The starting design was a helical minibinder of 78 residues, modelled against bacterial methylmalonyl-CoA epimerase.

Target sequence: MLPEGTAGCVDHIGIAVRDLDEGIALWSDLLGLELERTEEVPQENVRVAFLKLDTAGGVGHIELLAPMSDAGNIARYIARNGPGLHHVAVAARDMGKVMERCRAAGIRLLDETPRTGAGGKQIVFMHPKSGGGVLVEICADED

Starting binder sequence: QSAFERFLERYIEFLRAVAAGSDAAEELYLDVMRAFNNVLEEFMDDDDDDDLYEDYLRARREMDDAFEALQAFQRARR

The two are predicted to dock like this:
């Protein structure tokens, strides 16, 4: 049984990279994950490459996140921490119910209301201290 | 001067450039983003400070408004 509003699965793992082409070379050309597409997210000043995790009927992606300038959050992350694992996104079937549960549990969300993220999905981040040091994203399909 | 106060200064400077139709608006938007990152960083470092959380939430809303203003500025100059 799943907590109300959850899907019980990972949607994607976000990985910060200095150069998107080098990231694609590693994950797709060398390691064999299928590059599905790339996308620019100008509001976040980032370019994203979507790499499929499981073609046998599963869903999920590695999302490579490359800064488009030195100004965005991914650029700041890399400047402080170097490139690497940035966030884990879990799927929600009902974003509002998951957000309510998070707040009732004392978790601070980085968004008051869901925002549109890569791929047009609704997203909310929780404070990484609530995720045991991991930046956890909750994401849901647009209604 | 707090990270939030510095963010507000960059935000106001950007809005003035937009209102003036200044070519500097796009670079000033990047300065707003850099200042926002400092507000975010302070909140990320201390999730138990209500003032930092409130500052972050206010800055986040204004950052969204800044992006919309940038888009409108860019459309008007096409």
């Amino acid at each position: 049984m799943l907590p109300e509003g959850t899907a019980g699965c990972v949607d994607h793992i976000g990985i910060a990279v200095r150069d998107l082409d080098e990231g694609i070379a590693l994950w797709s050309d060398l390691l064999g994950l299928e590059l599905e597409r790339t996308e620019e997210v100008p509001q976040e000043n980032v370019r994203v490459a979507f790499l499929k995790l499981d073609t046998a009927g599963g869903v999920g992606h590695i999302e490579l996140l490359a800064p488009m300038s030195d100004a965005g959050n991914i650029a700041r992350y890399i400047a402080r921490n170097g490139p690497g694992l940035h966030h884990v996104a879990v799927a929600a079937r009902d974003m509002g119910k998951v957000m309510e549960r998070c707040r009732a549990a004392g978790i601070r969300l980085l968004d008051e209301t869901p925002r549109t993220g890569a791929g047009g999905k609704q997203i909310v981040f929780m404070h990484p201290k609530s995720g045991g040091g991991v930046l956890v994203e909750i994401c849901a399909d647009e209604d | 001067q707090s990270a939030f106060e510095r963010f507000l200064e960059r935000y106001i400077e950007f809005l003035r450039a937009v209102a003036a139709g200044s070519d500097a608006a796009e670079e000033l938007y990047l300065d707003v983003m850099r200042a926002f990152n400092n507000v975010l960083e302070e909140f990320m470092d201390d999730d138990d400070d209500d003032d930092l959380y409130e500052d972050y939430l206010r800055a986040r809303r204004e950052m969204d408004d800044a992006f919309e203003a940038l888009q409108a500025f860019q459309r008007a100059r096409r």

The binder met the target with helices 2 and 3 and the loop between them. Helix 2 ran from target A71 past R76 and R80 to L110 and H127, the loop lay by target R108 and K129, and helix 3 stretched from target R108 to P42 and Q43. All structures and binding effects described here were computed, not measured.

Carrying E27→G, the binder was predicted to be far weaker than the starting design. Binder E27, in helix 2, had made no steady contact with the target, and the variant could not be placed reliably. Lost contacts do not explain this, although the flexibility of glycine may have destabilized the helix.

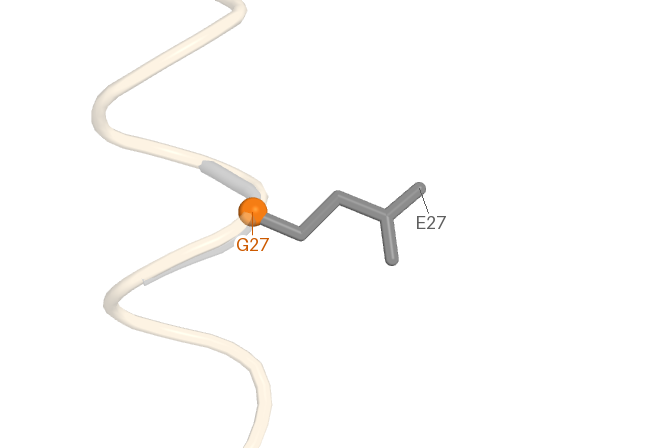
E27→G overlaid on the earlier pose, with the old side chain gray, the new one orange and no target residue (blue in these close-ups) near enough to draw. Each close-up shows one of several predicted models, with close polar atoms joined by dashes; the text follows the consensus of the predictions, so the two can differ.

With L30→R/R60→Y adopted, the target was expected to be held far more weakly. Binder L30 in helix 2 had rested against target A71, while R60 in helix 3 had formed a salt bridge with target E44, close to the like charge of target R115. The candidate had no dependable binding position, and neither mutation could be blamed alone.

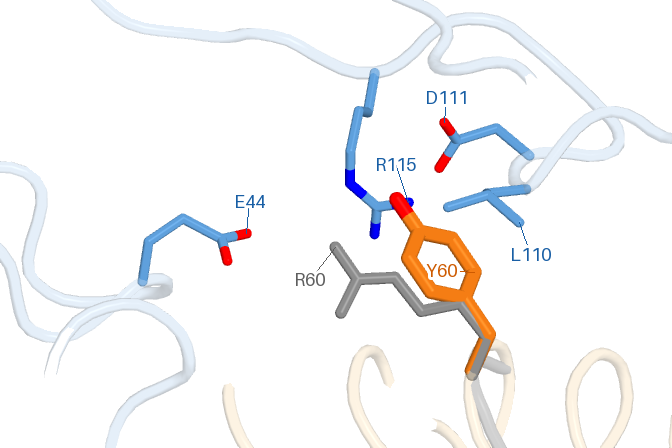
R60→Y overlaid on the earlier pose, with target E44, L110, D111 and R115.

For the Y53→F/L57→V variant, computed affinity fell sharply. In helix 3, Y53 had lain against target R108 and hydrogen-bonded to the backbone of target L109, and L57 had contacted target E112. No clear arrangement emerged for the variant. Phenylalanine lacks the hydroxyl for that bond, and valine is shorter than leucine and less suited to helices, so either could have contributed.

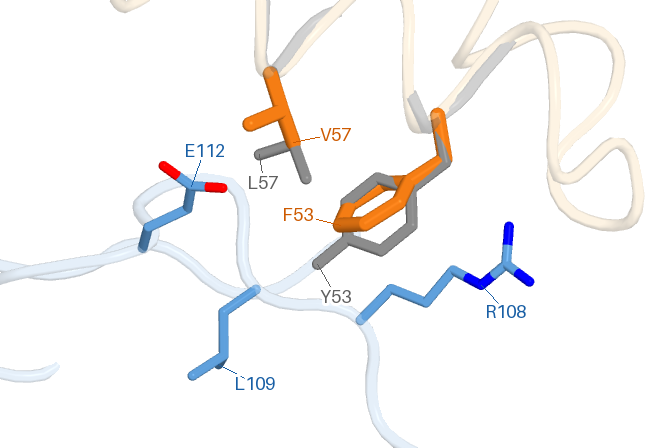
Y53→F/L57→V overlaid on the earlier pose, with target R108, L109 and E112.

In the predictions, D45→L left the binder gripping the target far less tightly. Binder D45, at the end of helix 2, had shared a backbone hydrogen bond with target K129, and the variant's placement was uncertain. Replacing an acid with a hydrophobic group may have been costly beside this positively charged surface.

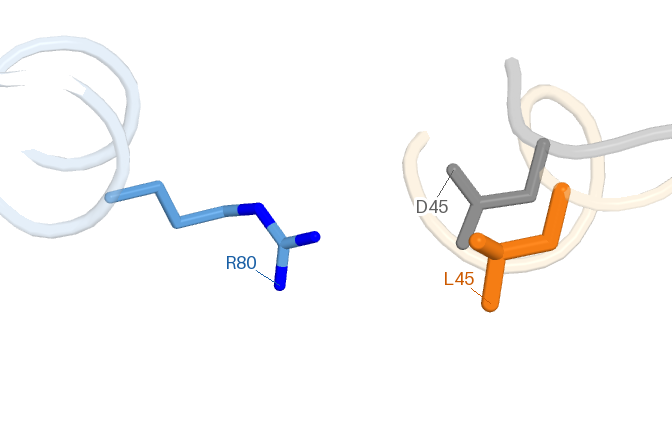
D45→L overlaid on the earlier pose, with target R80.

Following L40→Y, the target was predicted to be bound better than by the starting design. Leucine at this helix 2 position had only grazed target N73, whereas tyrosine settled against it, probably through its greater reach. Binder N38 also gained a hydrogen bond to target R76, and binder E41 came to lie against the same arginine. This candidate became the best design so far.

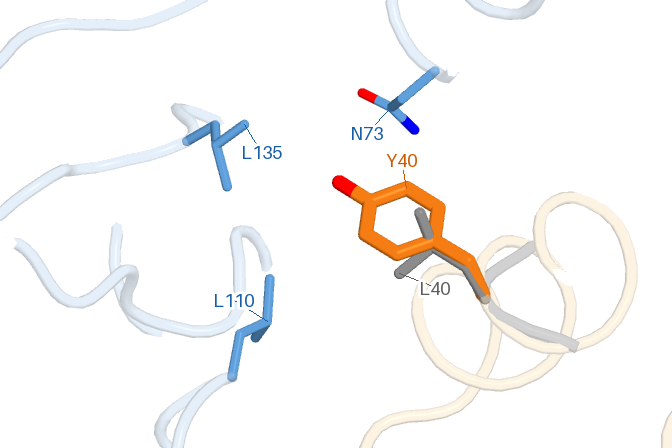
L40→Y with target N73, L110 and L135.

Carrying E41→Y, the binder was modelled as much stronger than the best design so far. The glutamate in helix 2 had formed salt bridges with target R76 and R80. Tyrosine gave these up but stayed against both arginines, and binder N37 gained a hydrogen bond to target N73. An aromatic face can pair well with arginine's flat, charged end, which may have outweighed the exposed salt bridges. The mutation was kept alongside Y40.

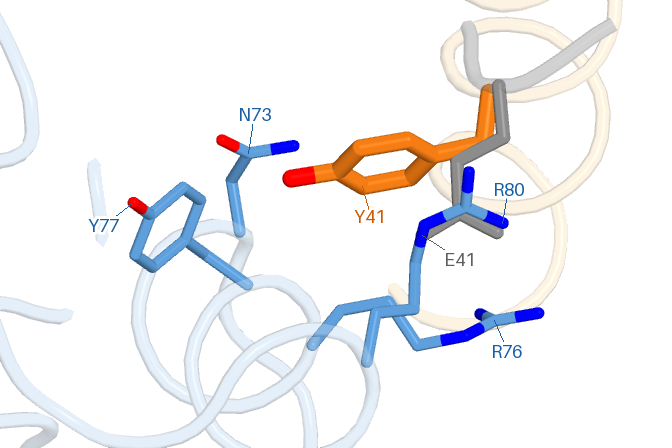
E41→Y with target N73, R76, Y77 and R80.

With Y53→Q in place, the target was expected to be held about equally tightly. Glutamine preserved the contact with target R108 and the bond to the L109 backbone, and added hydrogen bonds to target R108 and the L110 backbone. Binder Y56 switched its hydrogen bond from target L110 to D111, and binder R61 lost its salt bridge with target E112. A polar group thus seemed able to replace the ring, but Y53 was retained.

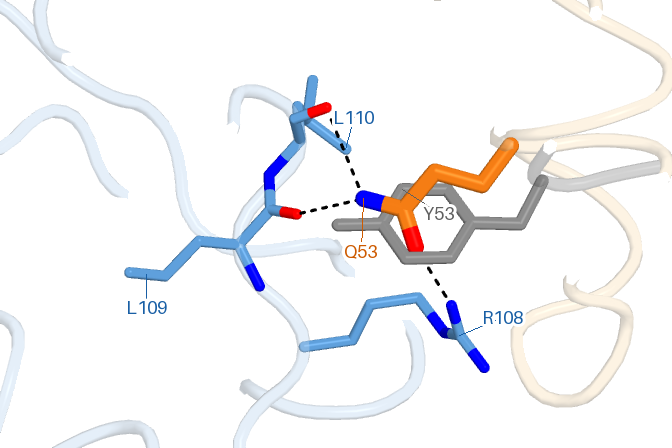
Y53→Q with target R108, L109 and L110.

For the Y56→W variant, predicted affinity fell relative to the best design so far. Like tyrosine, tryptophan at this helix 3 position lay against target L110 and hydrogen-bonded to its backbone. The contacts therefore did not explain the decline, though the larger ring may have fitted less well. Y56 stayed.

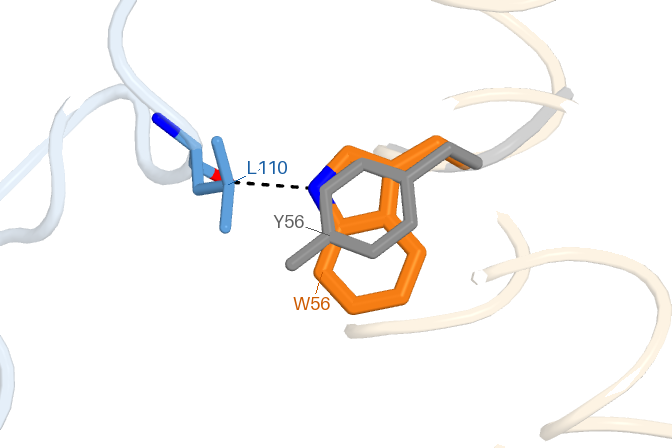
Y56→W with target L110.

By computation, F43→K/D48→Y left the binder holding the target far less tightly. F43 in helix 2 had nestled among target R108, L110 and H127, while D48 in the loop had only brushed target R108. The candidate found no reliable position and was dropped. Lysine plausibly suited that partly hydrophobic, partly basic patch poorly, but its effect was not separated from that of Y48.

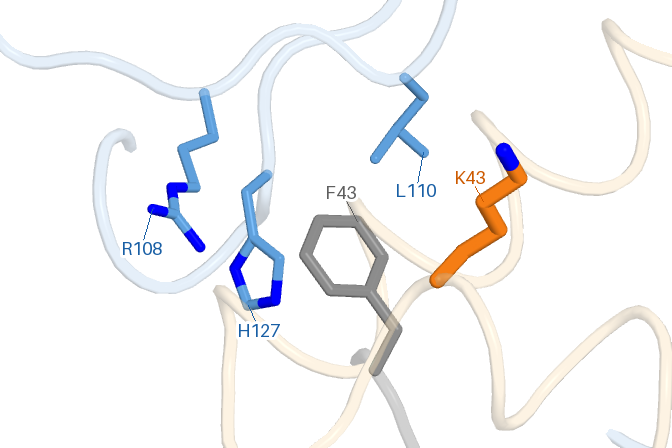
F43→K overlaid on the earlier pose, with target R108, L110 and H127.

Following D50→Q/F67→D, the target was predicted to be bound far worse. At the start of helix 3, binder position 50 traded its salt bridge with target R108 for a hydrogen bond. Further along, F67 had covered target P42 and Q43, whereas aspartate scarcely reached Q43, and binder D64 lost its hydrogen bond to that residue. Lost charge pairing and lost nonpolar contact may both have mattered, and neither mutation was kept.

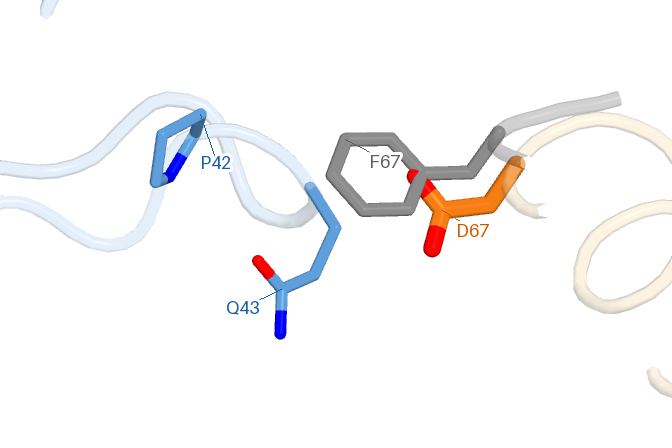
F67→D with target P42 and Q43.

Carrying M33→L/Y41→Q, the binder was computed to be weaker than the best design so far. In helix 2, L33 kept methionine's contact with target A71 but exchanged N45 for G72. Binder Q41 touched target R80 but no longer R76, and binder N37 lost its contacts with target G72, N73 and R76. This loosening probably outweighed a new bond from binder Y29 to the target Q43 backbone, and the pair was set aside.

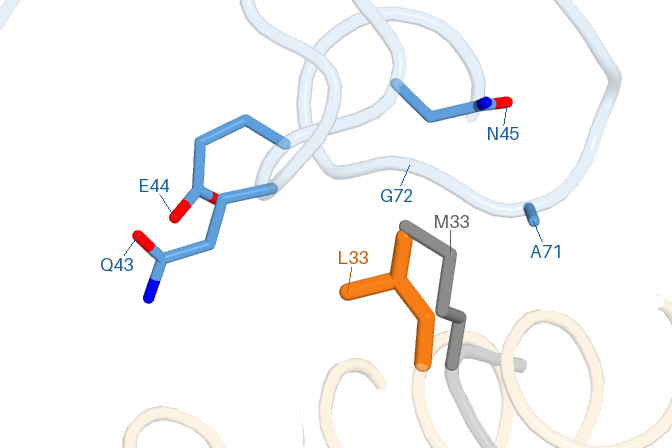
M33→L with target Q43, E44, N45, A71 and G72.

With N38→D/D47→P adopted, the target was expected to be held more tightly. Binder D38 in helix 2 turned a hydrogen bond with target R76 into a salt bridge. In the loop, P47 kept the backbone bond to target R108 and the contacts with target H127 and K129. Binder D48 gained a salt bridge with target K129, while binder F43 lost its backbone bond to target H127. Better charge pairing, a stiffer loop or both could account for the gain. Both mutations were carried forward.

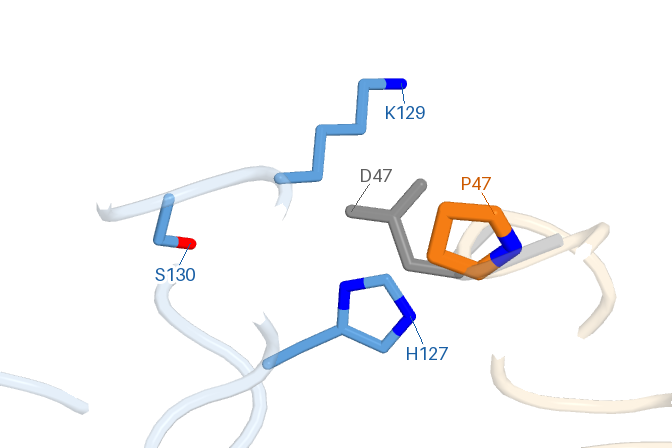
D47→P with target H127, K129 and S130.

For the R34→A variant, modelled affinity fell. Binder R34 in helix 2 had formed a salt bridge with target D70, lain against A71 and shared a backbone hydrogen bond with R76. Alanine only skimmed the last two, and small contact gains nearby apparently did not replace the long, charged side chain. R34 was retained.

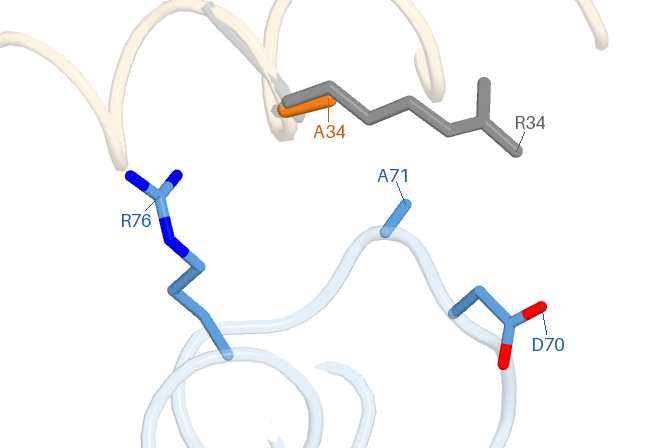
R34→A with target D70, A71 and R76.

In the predictions, F67→M left the binder attached less tightly. Methionine contacted target Q43 and E44 instead of P42 and Q43, and binder D64 again lost its hydrogen bond to Q43. Binder Y29 and M33 gained contacts in the area, but a flat ring against the target's proline seemed the better fit. F67 stayed.

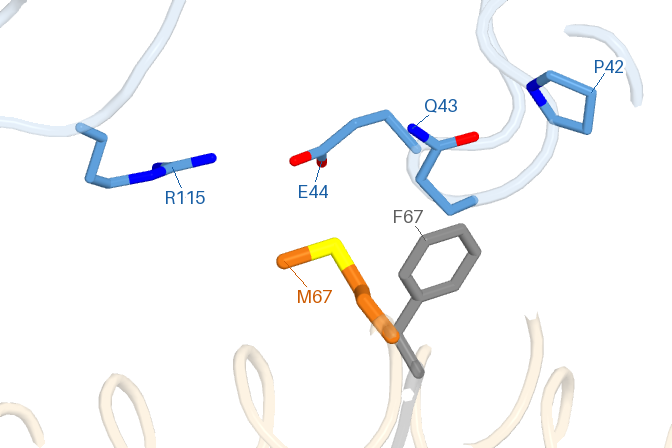
F67→M with target P42, Q43, E44 and R115.

Following L30→D/L57→R, the target was predicted to be bound about as well as by the best design so far. Binder D30 still touched target A71, and binder R57 added a salt bridge to the existing contact with target E112. Either both positions tolerated charge or the effects cancelled. Neither mutation was carried forward.

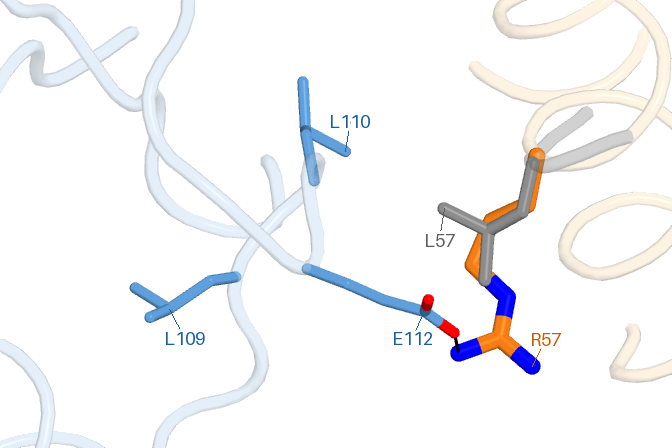
L57→R with target L109, L110 and E112.

Carrying Y41→E/Y56→I, the binder was predicted to be weaker. Binder E41 restored the salt bridges with target R76 and R80, while I56 made no lasting contact where tyrosine had engaged target L110. Binder M44 also lost touch with L110, and binder F43 shifted from target R108 to P128. The result agreed with the earlier preference for Y41, so the cost of I56 alone remained unknown. The candidate was dropped.

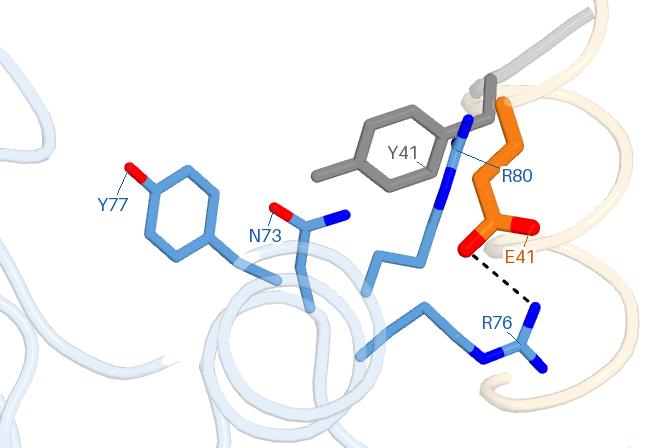
Y41→E with target N73, R76, Y77 and R80.

The best design overall carried N38→D/L40→Y/E41→Y/D47→P. It was predicted to bind far better than the starting design, with a confidently modelled interface.

Final binder sequence: QSAFERFLERYIEFLRAVAAGSDAAEELYLDVMRAFNDVYYEFMDDPDDDDLYEDYLRARREMDDAFEALQAFQRARR

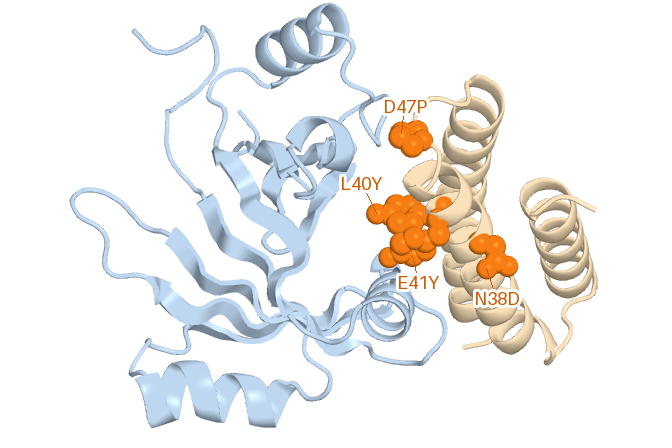
The final complex, with the target pale blue, the binder pale orange and the side chains that differ from the start as orange spheres.

The predictions favored aromatic side chains at several binder positions: tyrosine at 40 against target N73 and L110, tyrosine at 41 against target R76 and R80, tyrosine over tryptophan at 56 beside target L110, and phenylalanine at 67 against target P42 and Q43. Binder F43 and M44 also covered target L110, though neither was tested alone. Position 53 accepted tyrosine or glutamine, both able to bond to the target backbone.

Around these contacts, the predictions favored arginine at binder position 34 facing target D70, and aspartate at 45, which in the final design paired with target R80. Binder D38, D48 and D50 likewise faced target R76, K129 and R108, and P47 shaped the loop, but their individual contributions were not isolated. The predictions disfavored glycine at 27, leucine at 45, alanine at 34 and methionine at 67. They also argued against adding salt bridges for their own sake, since tyrosine outperformed glutamate at 41 even between two target arginines.